A minibinder against bacterial acylphosphatase

The binder covers one helix of a bacterial acylphosphatase, the loop leading into it, and a neighbouring loop of prolines and methionine. This surface mixes exposed aromatic and aliphatic side chains with positively charged ones.

Target sequence: MITRFRLHIQGKVQGVFYRKSAQIHALSLNLKGWVRNLPDGSVEAEIEGDPEACQAMIQWCRQGPPMAQIRDVAVEEIPVCGDTQFIVRK

Starting minibinder, 66 residues: GPPIEFDEEELRELAQGPAMDREVLEAFLEELKRRNPKLGERFKAAMDSGELTPEVARRFVRAAMQ

Backbone model:
Amino acid sequence: MITRFRLHIQGKVQGVFYRKSAQIHALSLNLKGWVRNLPDGSVEAEIEGDPEACQAMIQWCRQGPPMAQIRDVAVEEIPVCGDTQFIVRK
Amino acid sequence: GPPIEFDEEELRELAQGPAMDREVLEAFLEELKRRNPKLGERFKAAMDSGELTPEVARRFVRAAMQ
Repeated sequence: MITRFRLHIQGKVQGVFYRKSAQIHALSLNLKGWVRNLPDGSVEAEIEGDPEACQAMIQWCRQGPPMAQIRDVAVEEIPVCGDTQFIVRK
Repeated sequence: GPPIEFDEEELRELAQGPAMDREVLEAFLEELKRRNPKLGERFKAAMDSGELTPEVARRFVRAAMQ
């Protein structure tokens, strides 16, 4: 069973190595998808894979890398896409 | 899975950013080994000895960009 989620991460989350840290962690959980910075200072991601791995990644996103300050993580389940990689999107 | 590589923008961000957690340190070590094996050995030694402060780690990141 494969699930997919869209995440919107708000706080002090740009300039703290969030995107690369997210890629490293998502790959450790065998998740696919992507992560990017938004112009408003937030981070957006889509994660796809095993339901338990997705929940673990969502929990990681609420913590972030050491210098991140997370105000909110909005989570929405979305249709599966069939991604084969987890990339940092520009 | 495929190796996790760091591009120049990511290295620049890391060189100016916060302390690396263990997962990032390990991924960076593998990148550093690919770029400069001798520098990778020194980084590994610093990690293992507990002598890797955030400032020292950032110096290794900047050296990797050379």

All structures and outcomes here come from computational prediction, with nothing measured at the bench. Each candidate is made from the best design so far, called the template, and compared with it.

Candidate 1 is E10D+G17S, which according to the structural model increases binding. The binder's shorter Asp10, in the first helix, keeps the packing and salt bridge that glutamate made with target Lys20. Ser17 brings a previously uninvolved loop position within reach of target Pro66 and Met67. Binder Glu9 gains a salt bridge to target Arg19, while binder Asp7 loses one to target Lys90. Neither swap can be credited alone, and both enter the template.

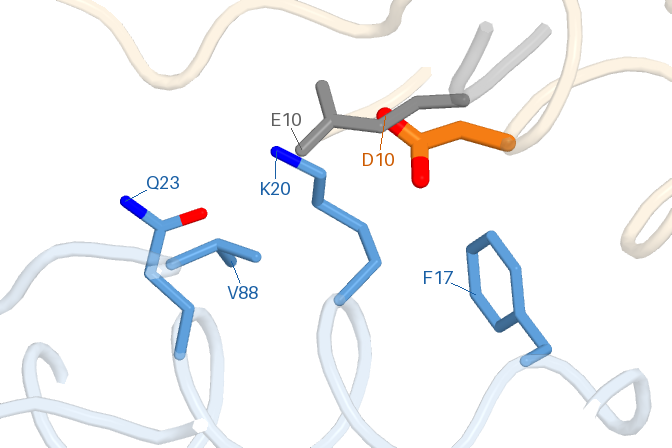
E10D, with the old side chain in gray, the new one in orange, and target Phe17, Lys20 and Gln23 in blue. Only one of the repeated predictions is pictured each time, with dashes for its possible hydrogen bonds; the text goes by what most predictions agree on, which may be fewer bonds.

With A19G+E23I in place, candidate 2 is predicted to outperform the template. In the binder's second helix, Ile23 gives up glutamate's hydrogen bonds to target His25 and Ser28 and its contact with target Ile24, but still rests against His25. Gly19 skims the target's proline loop. Binder Asp21 now hydrogen-bonds to His25 and binder Phe6 reaches target Ile24, so other residues may be taking over the glutamate's work. Both swaps are kept.

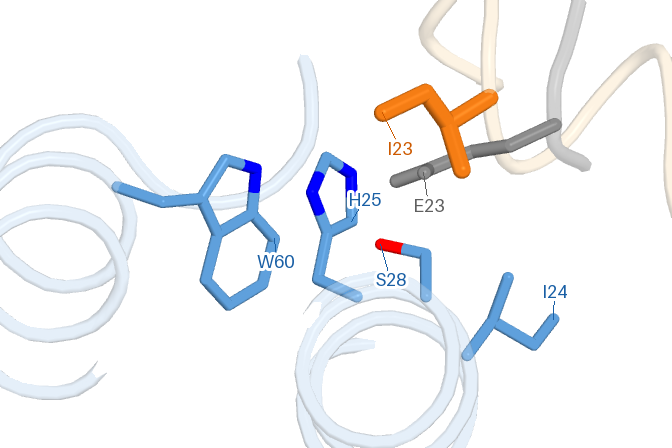
E23I beside target Ile24, His25, Ser28 and Trp60.

Predicted binding after I4V+D21P, candidate 3, deteriorates sharply. Val4, in the binder's opening loop, holds target Ile24 but no longer reaches Leu27. Pro21 loses aspartate's hydrogen bonds to target His25 and Trp60 and lies against target Phe17, which binder Phe6 and Glu13 stop covering. This suggests a shifted pose, and the template stays.

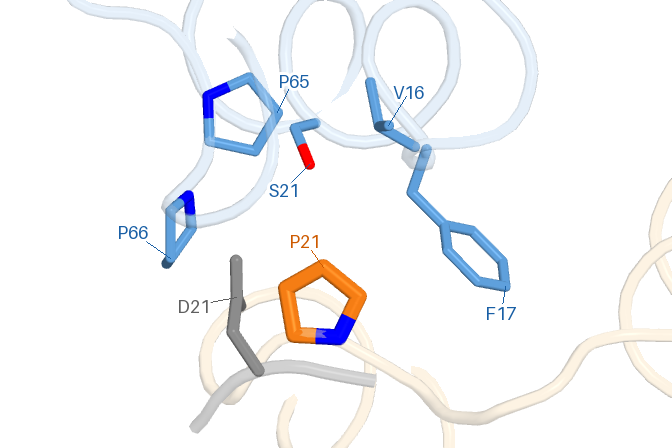
D21P near target Phe17, Ser21 and Pro66, with the old binder laid onto the new pose.

Introducing Q16E+M20Q in candidate 4 leaves predicted affinity about unchanged. Binder Gln20 settles against target Phe17 and Pro66, where methionine only grazed the proline, and Glu16, ending the first helix, just reaches target Met67. Binder Asp21 and Val24 lose some contacts, perhaps offsetting the gain. The pair is not adopted.

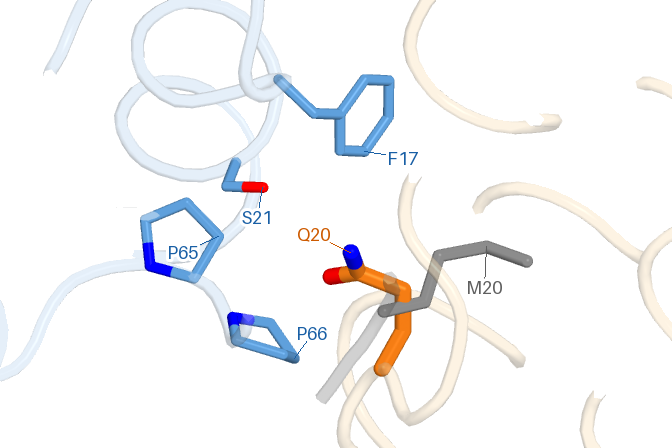
M20Q among target Phe17, Ser21, Pro65 and Pro66.

Candidate 5, F6Y+L14Y, greatly decreases binding in the model. Both tyrosines still meet target Phe17, but binder position 6 loses target Ile24, and binder Val24 leaves Phe17. Larger, more polar side chains may fit poorly in this hydrophobic cluster. Both swaps are dropped.

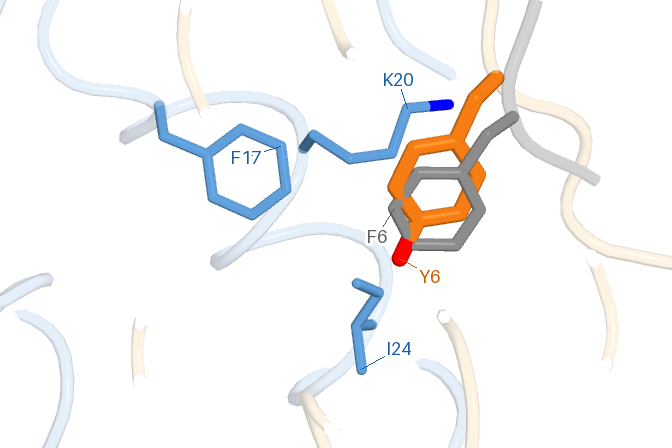
F6Y beside target Phe17, Lys20 and Ile24.

With M20Q+A57H+R62E, candidate 6 is predicted to outperform the template. The binder's loop residue Gln20 again lies against target Phe17 and Pro66, while binder Asp21 loses its hydrogen bond to target Trp60. Positions 57 and 62, in the binder's fourth helix, have no lasting contact with the target before or after. Since M20Q brought no gain alongside Q16E, the contacts do not explain this improvement. All three swaps are carried forward.

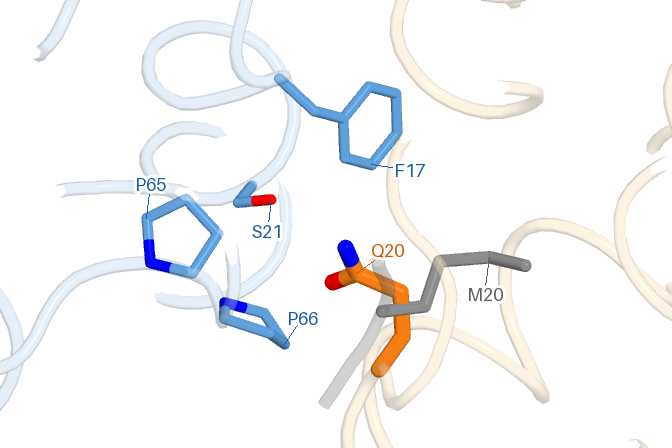
M20Q with target Phe17, Ser21, Pro65 and Pro66.

Computed binding after E9Y+L14V, candidate 7, falls steeply. In the binder's first helix, Tyr9 replaces a salt bridge to target Arg19 with a hydrogen bond, and Glu13 also loses its bridge to that arginine. Binder Val14 still touches target Phe17, though valine is shorter than leucine and less suited to a helix. Either swap could be responsible, and neither is kept.

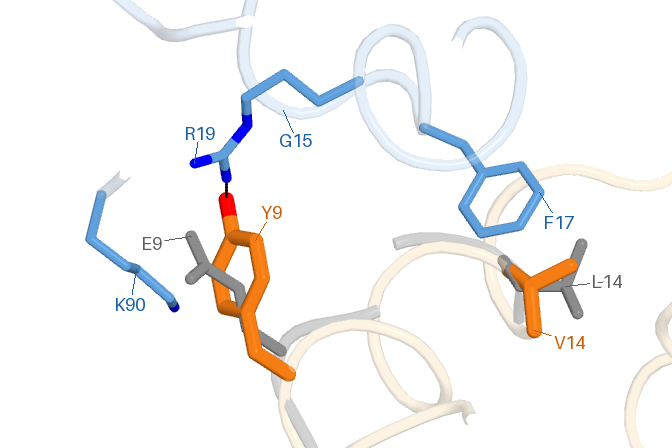
E9Y+L14V near target Gly15, Phe17, Arg19 and Lys90.

Introducing E9R+S17W+D21N in candidate 8 greatly lowers expected affinity. Binder Arg9 puts a positive charge beside target Arg19, probably turning attraction into repulsion. Trp17 leans on target Pro66, which binder Gln20 vacates, and Asn21 loses aspartate's hydrogen bond to target His25. Each is a plausible cost, and the template stands.

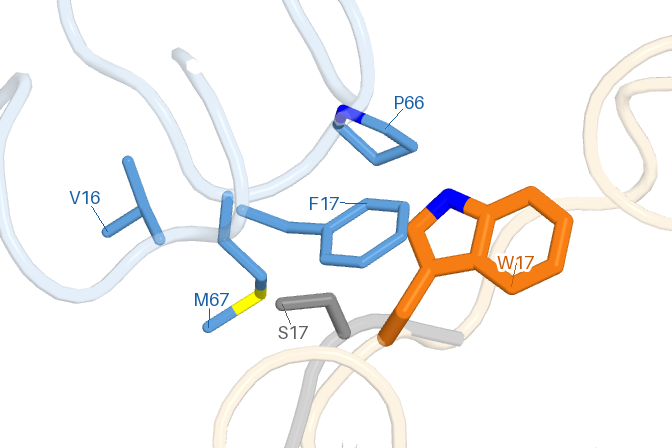
S17W beside target Val16, Phe17, Pro66 and Met67.

According to the model, S17F+Q20V, candidate 9, strongly decreases binding. The binder's new phenylalanine presses on target Val16 and Met67, which serine only brushed, but Val20 scarcely reaches target Phe17 and Pro66. Binder Ile23 slides from target His25 to Ser28. The added hydrophobic contact may come at the expense of the loop's fit, and the pair is discarded.

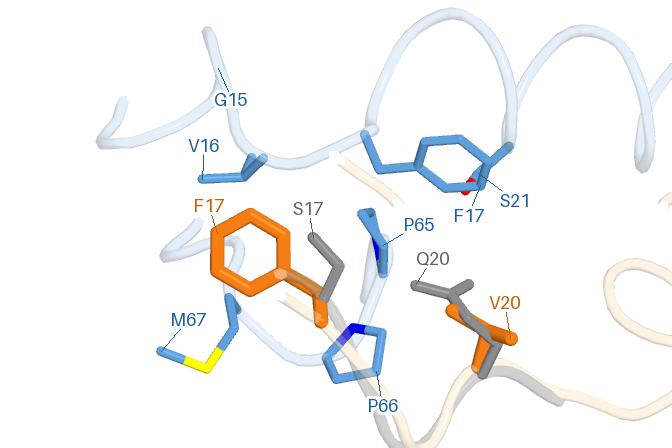
S17F+Q20V with target Val16, Phe17, Pro66 and Met67.

With I4T+V24L in place, candidate 10 is predicted to underperform the template by a wide margin. Binder Thr4 loses isoleucine's packing against target Ile24 and Leu27. In the second helix, binder Leu24 spreads beyond target Ile24 to Phe17, Ser21 and His25. A lost hydrophobic anchor or crowding by leucine could explain the drop. Neither swap is retained.

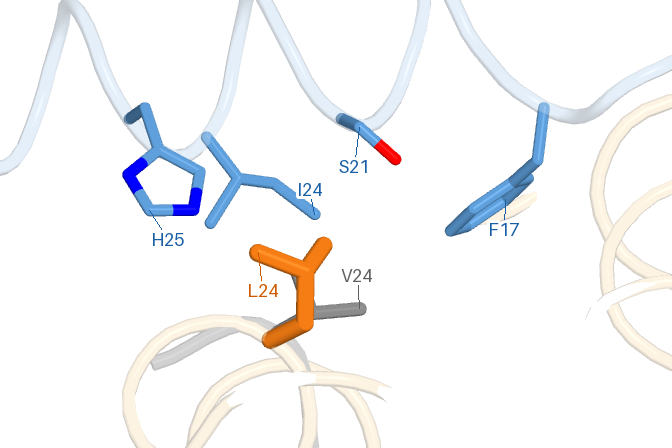
V24L among target Phe17, Ser21, Ile24 and His25.

Modelled binding after S17W+Q20L, candidate 11, deteriorates severely. Binder Leu20 preserves glutamine's contacts with target Phe17 and Pro66, while Trp17 rests on target Met67. The contacts show no obvious loss, but every candidate with an aromatic residue at binder position 17 fares much worse, suggesting that this loop tolerates bulk poorly there. The template is unchanged.

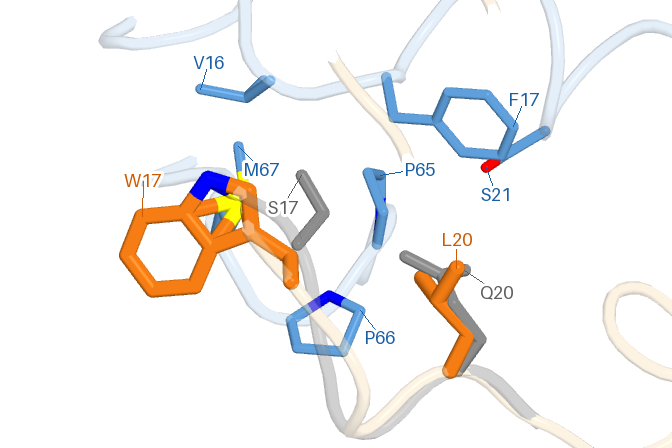
S17W+Q20L near target Val16, Phe17, Pro66 and Met67.

Introducing Q16A+D21P in candidate 12 leaves computed affinity much the same. Binder position 16 remains at the fringe of target Met67. Pro21 gives up the hydrogen bond to target His25, while binder Ile23 moves onto target Ile24 and binder Val24 regains target Phe17. That bond therefore looks dispensable, which casts suspicion on I4V in candidate 3, although the template then was different. The swaps are not adopted.

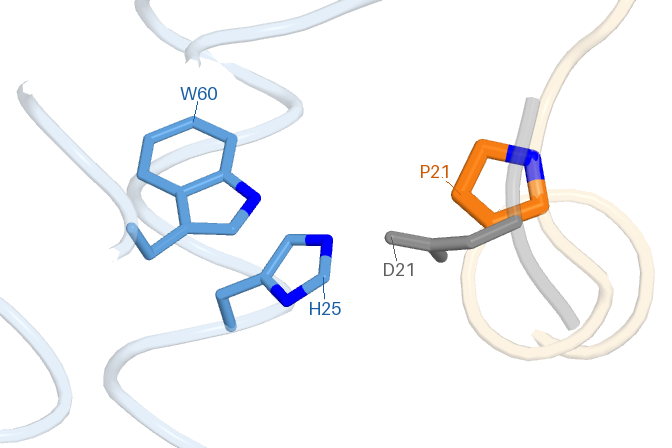
D21P beside target His25 and Trp60.

Candidate 13, D10E+Q16W+D21L, decreases binding in the model. Binder Glu10 keeps the salt bridge to target Lys20, and Trp16, despite its size, only skims target Met67. Leu21 cannot hydrogen-bond to target His25 through its side chain, and binder Phe6 and Gln20 lose target Ile24 and Pro66, respectively. Candidate 12 tolerates similar losses apart from Pro66, so that contact may matter. The template holds.

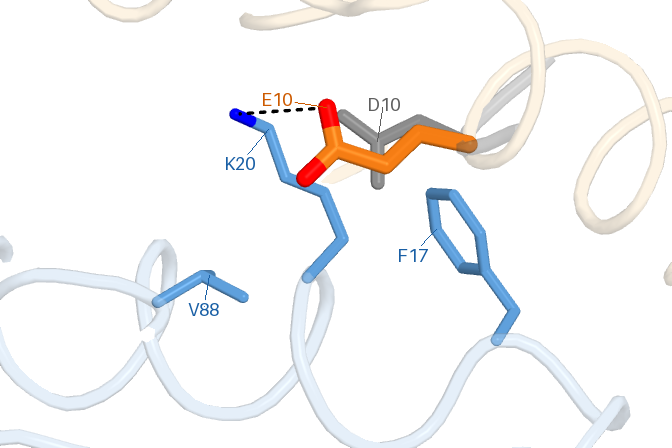
D10E with target Phe17, Lys20 and Val88.

With F6L+E13D+P18G, candidate 14 is predicted to fall far short of the template. Binder Leu6 retains target Lys20 but loses Phe17 and Ile24. Asp13 still touches target Phe17, without glutamate's hydrogen bond to its backbone, packing against Gly15 or salt bridge to Arg19. Binder Gly18 stays peripheral but may loosen the loop. Shorter side chains plausibly leave the target's hydrophobic patch less covered, and all three swaps are dropped.

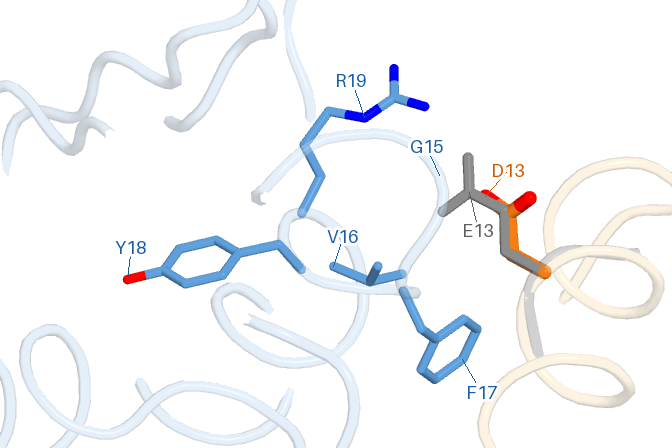
E13D near target Gly15, Phe17 and Arg19.

Predicted binding after F6D+D21T, candidate 15, weakens drastically. The model cannot place this binder reliably, so its new contacts are unknown. Binder Asp21 had bonded to target His25, but can be replaced without cost in candidate 12. The likelier cause is a charge replacing the ring that spanned target Phe17, Lys20 and Ile24. The pair is set aside.

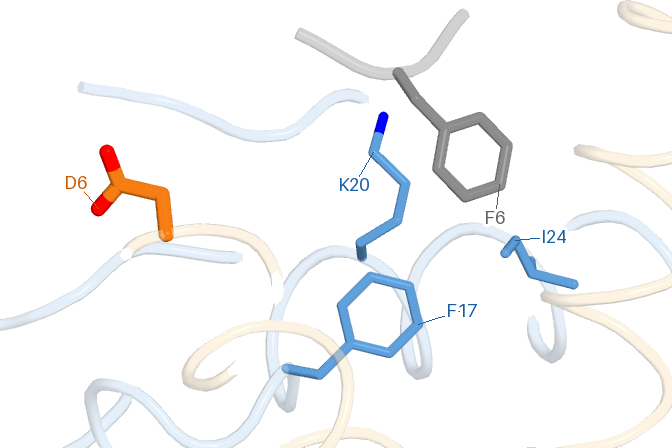
F6D laid onto the earlier design's pose, with target Phe17, Lys20 and Ile24.

Introducing D10N+E13L in candidate 16 leaves predicted affinity comparable. Binder Asn10 still lies along target Lys20, and Leu13 against target Gly15 and Phe17. Their salt bridges disappear, as do the hydrogen bond to the Phe17 backbone and the bridge from binder Glu9 to target Arg19. Packing thus seems to matter more than charge at binder positions 10 and 13, or leucine compensates for the lost polar contacts. The template stays.

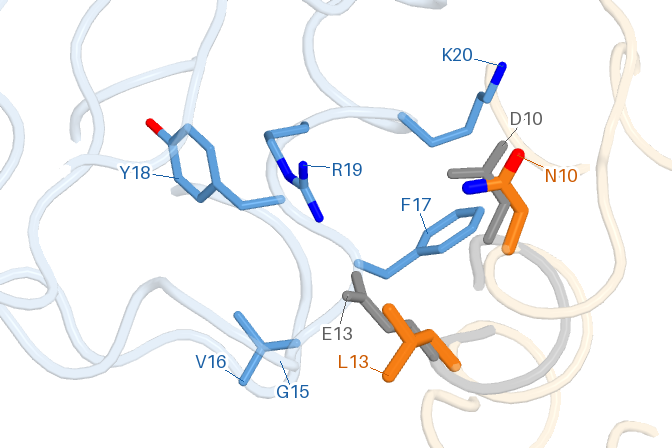
D10N+E13L with target Gly15, Phe17, Arg19 and Lys20.

The best design overall is candidate 6, which carries E10D+G17S+A19G+M20Q+E23I+A57H+R62E. It is predicted to bind far better than the start, with a confidently modelled interface.

Final sequence: GPPIEFDEEDLRELAQSPGQDRIVLEAFLEELKRRNPKLGERFKAAMDSGELTPEVHRRFVEAAMQ

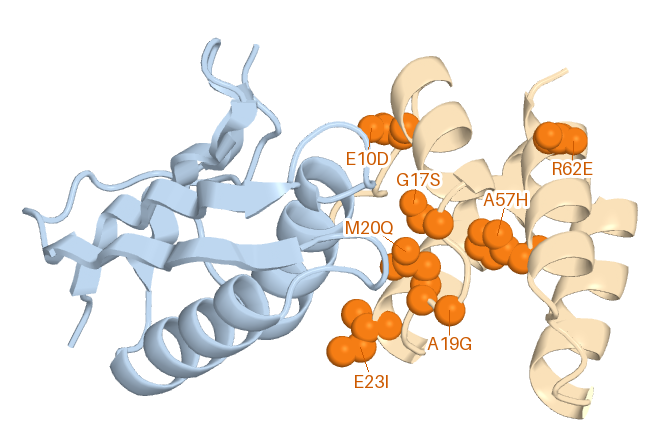
The final complex, with the target pale blue, the binder pale orange, and side chains that differ from the start as orange spheres.

The predictions favor a binder that covers target Phe17, Ile24 and Leu27 with closely fitting hydrophobic side chains. On the binder, that means isoleucine at 4, phenylalanine at 6, leucine at 14, and compact Val24 and Ala27. Every candidate altering position 4, 6, 14 or 24 fares much worse, although no swap is tested alone. Toward the other edge, binder Gln20 covers target Phe17 and Pro66, while Ile23 and the replaceable Asp21 meet target His25.

Along the binder's first helix, the predictions favor glutamate at 9, facing target Arg19, and side chains at 10 and 13 that pack against target Lys20, Gly15 and Phe17, whether or not they are charged. They argue against a positive charge beside target Arg19, aromatic bulk in place of binder Ser17, and smaller or more polar residues at binder positions 4 and 6.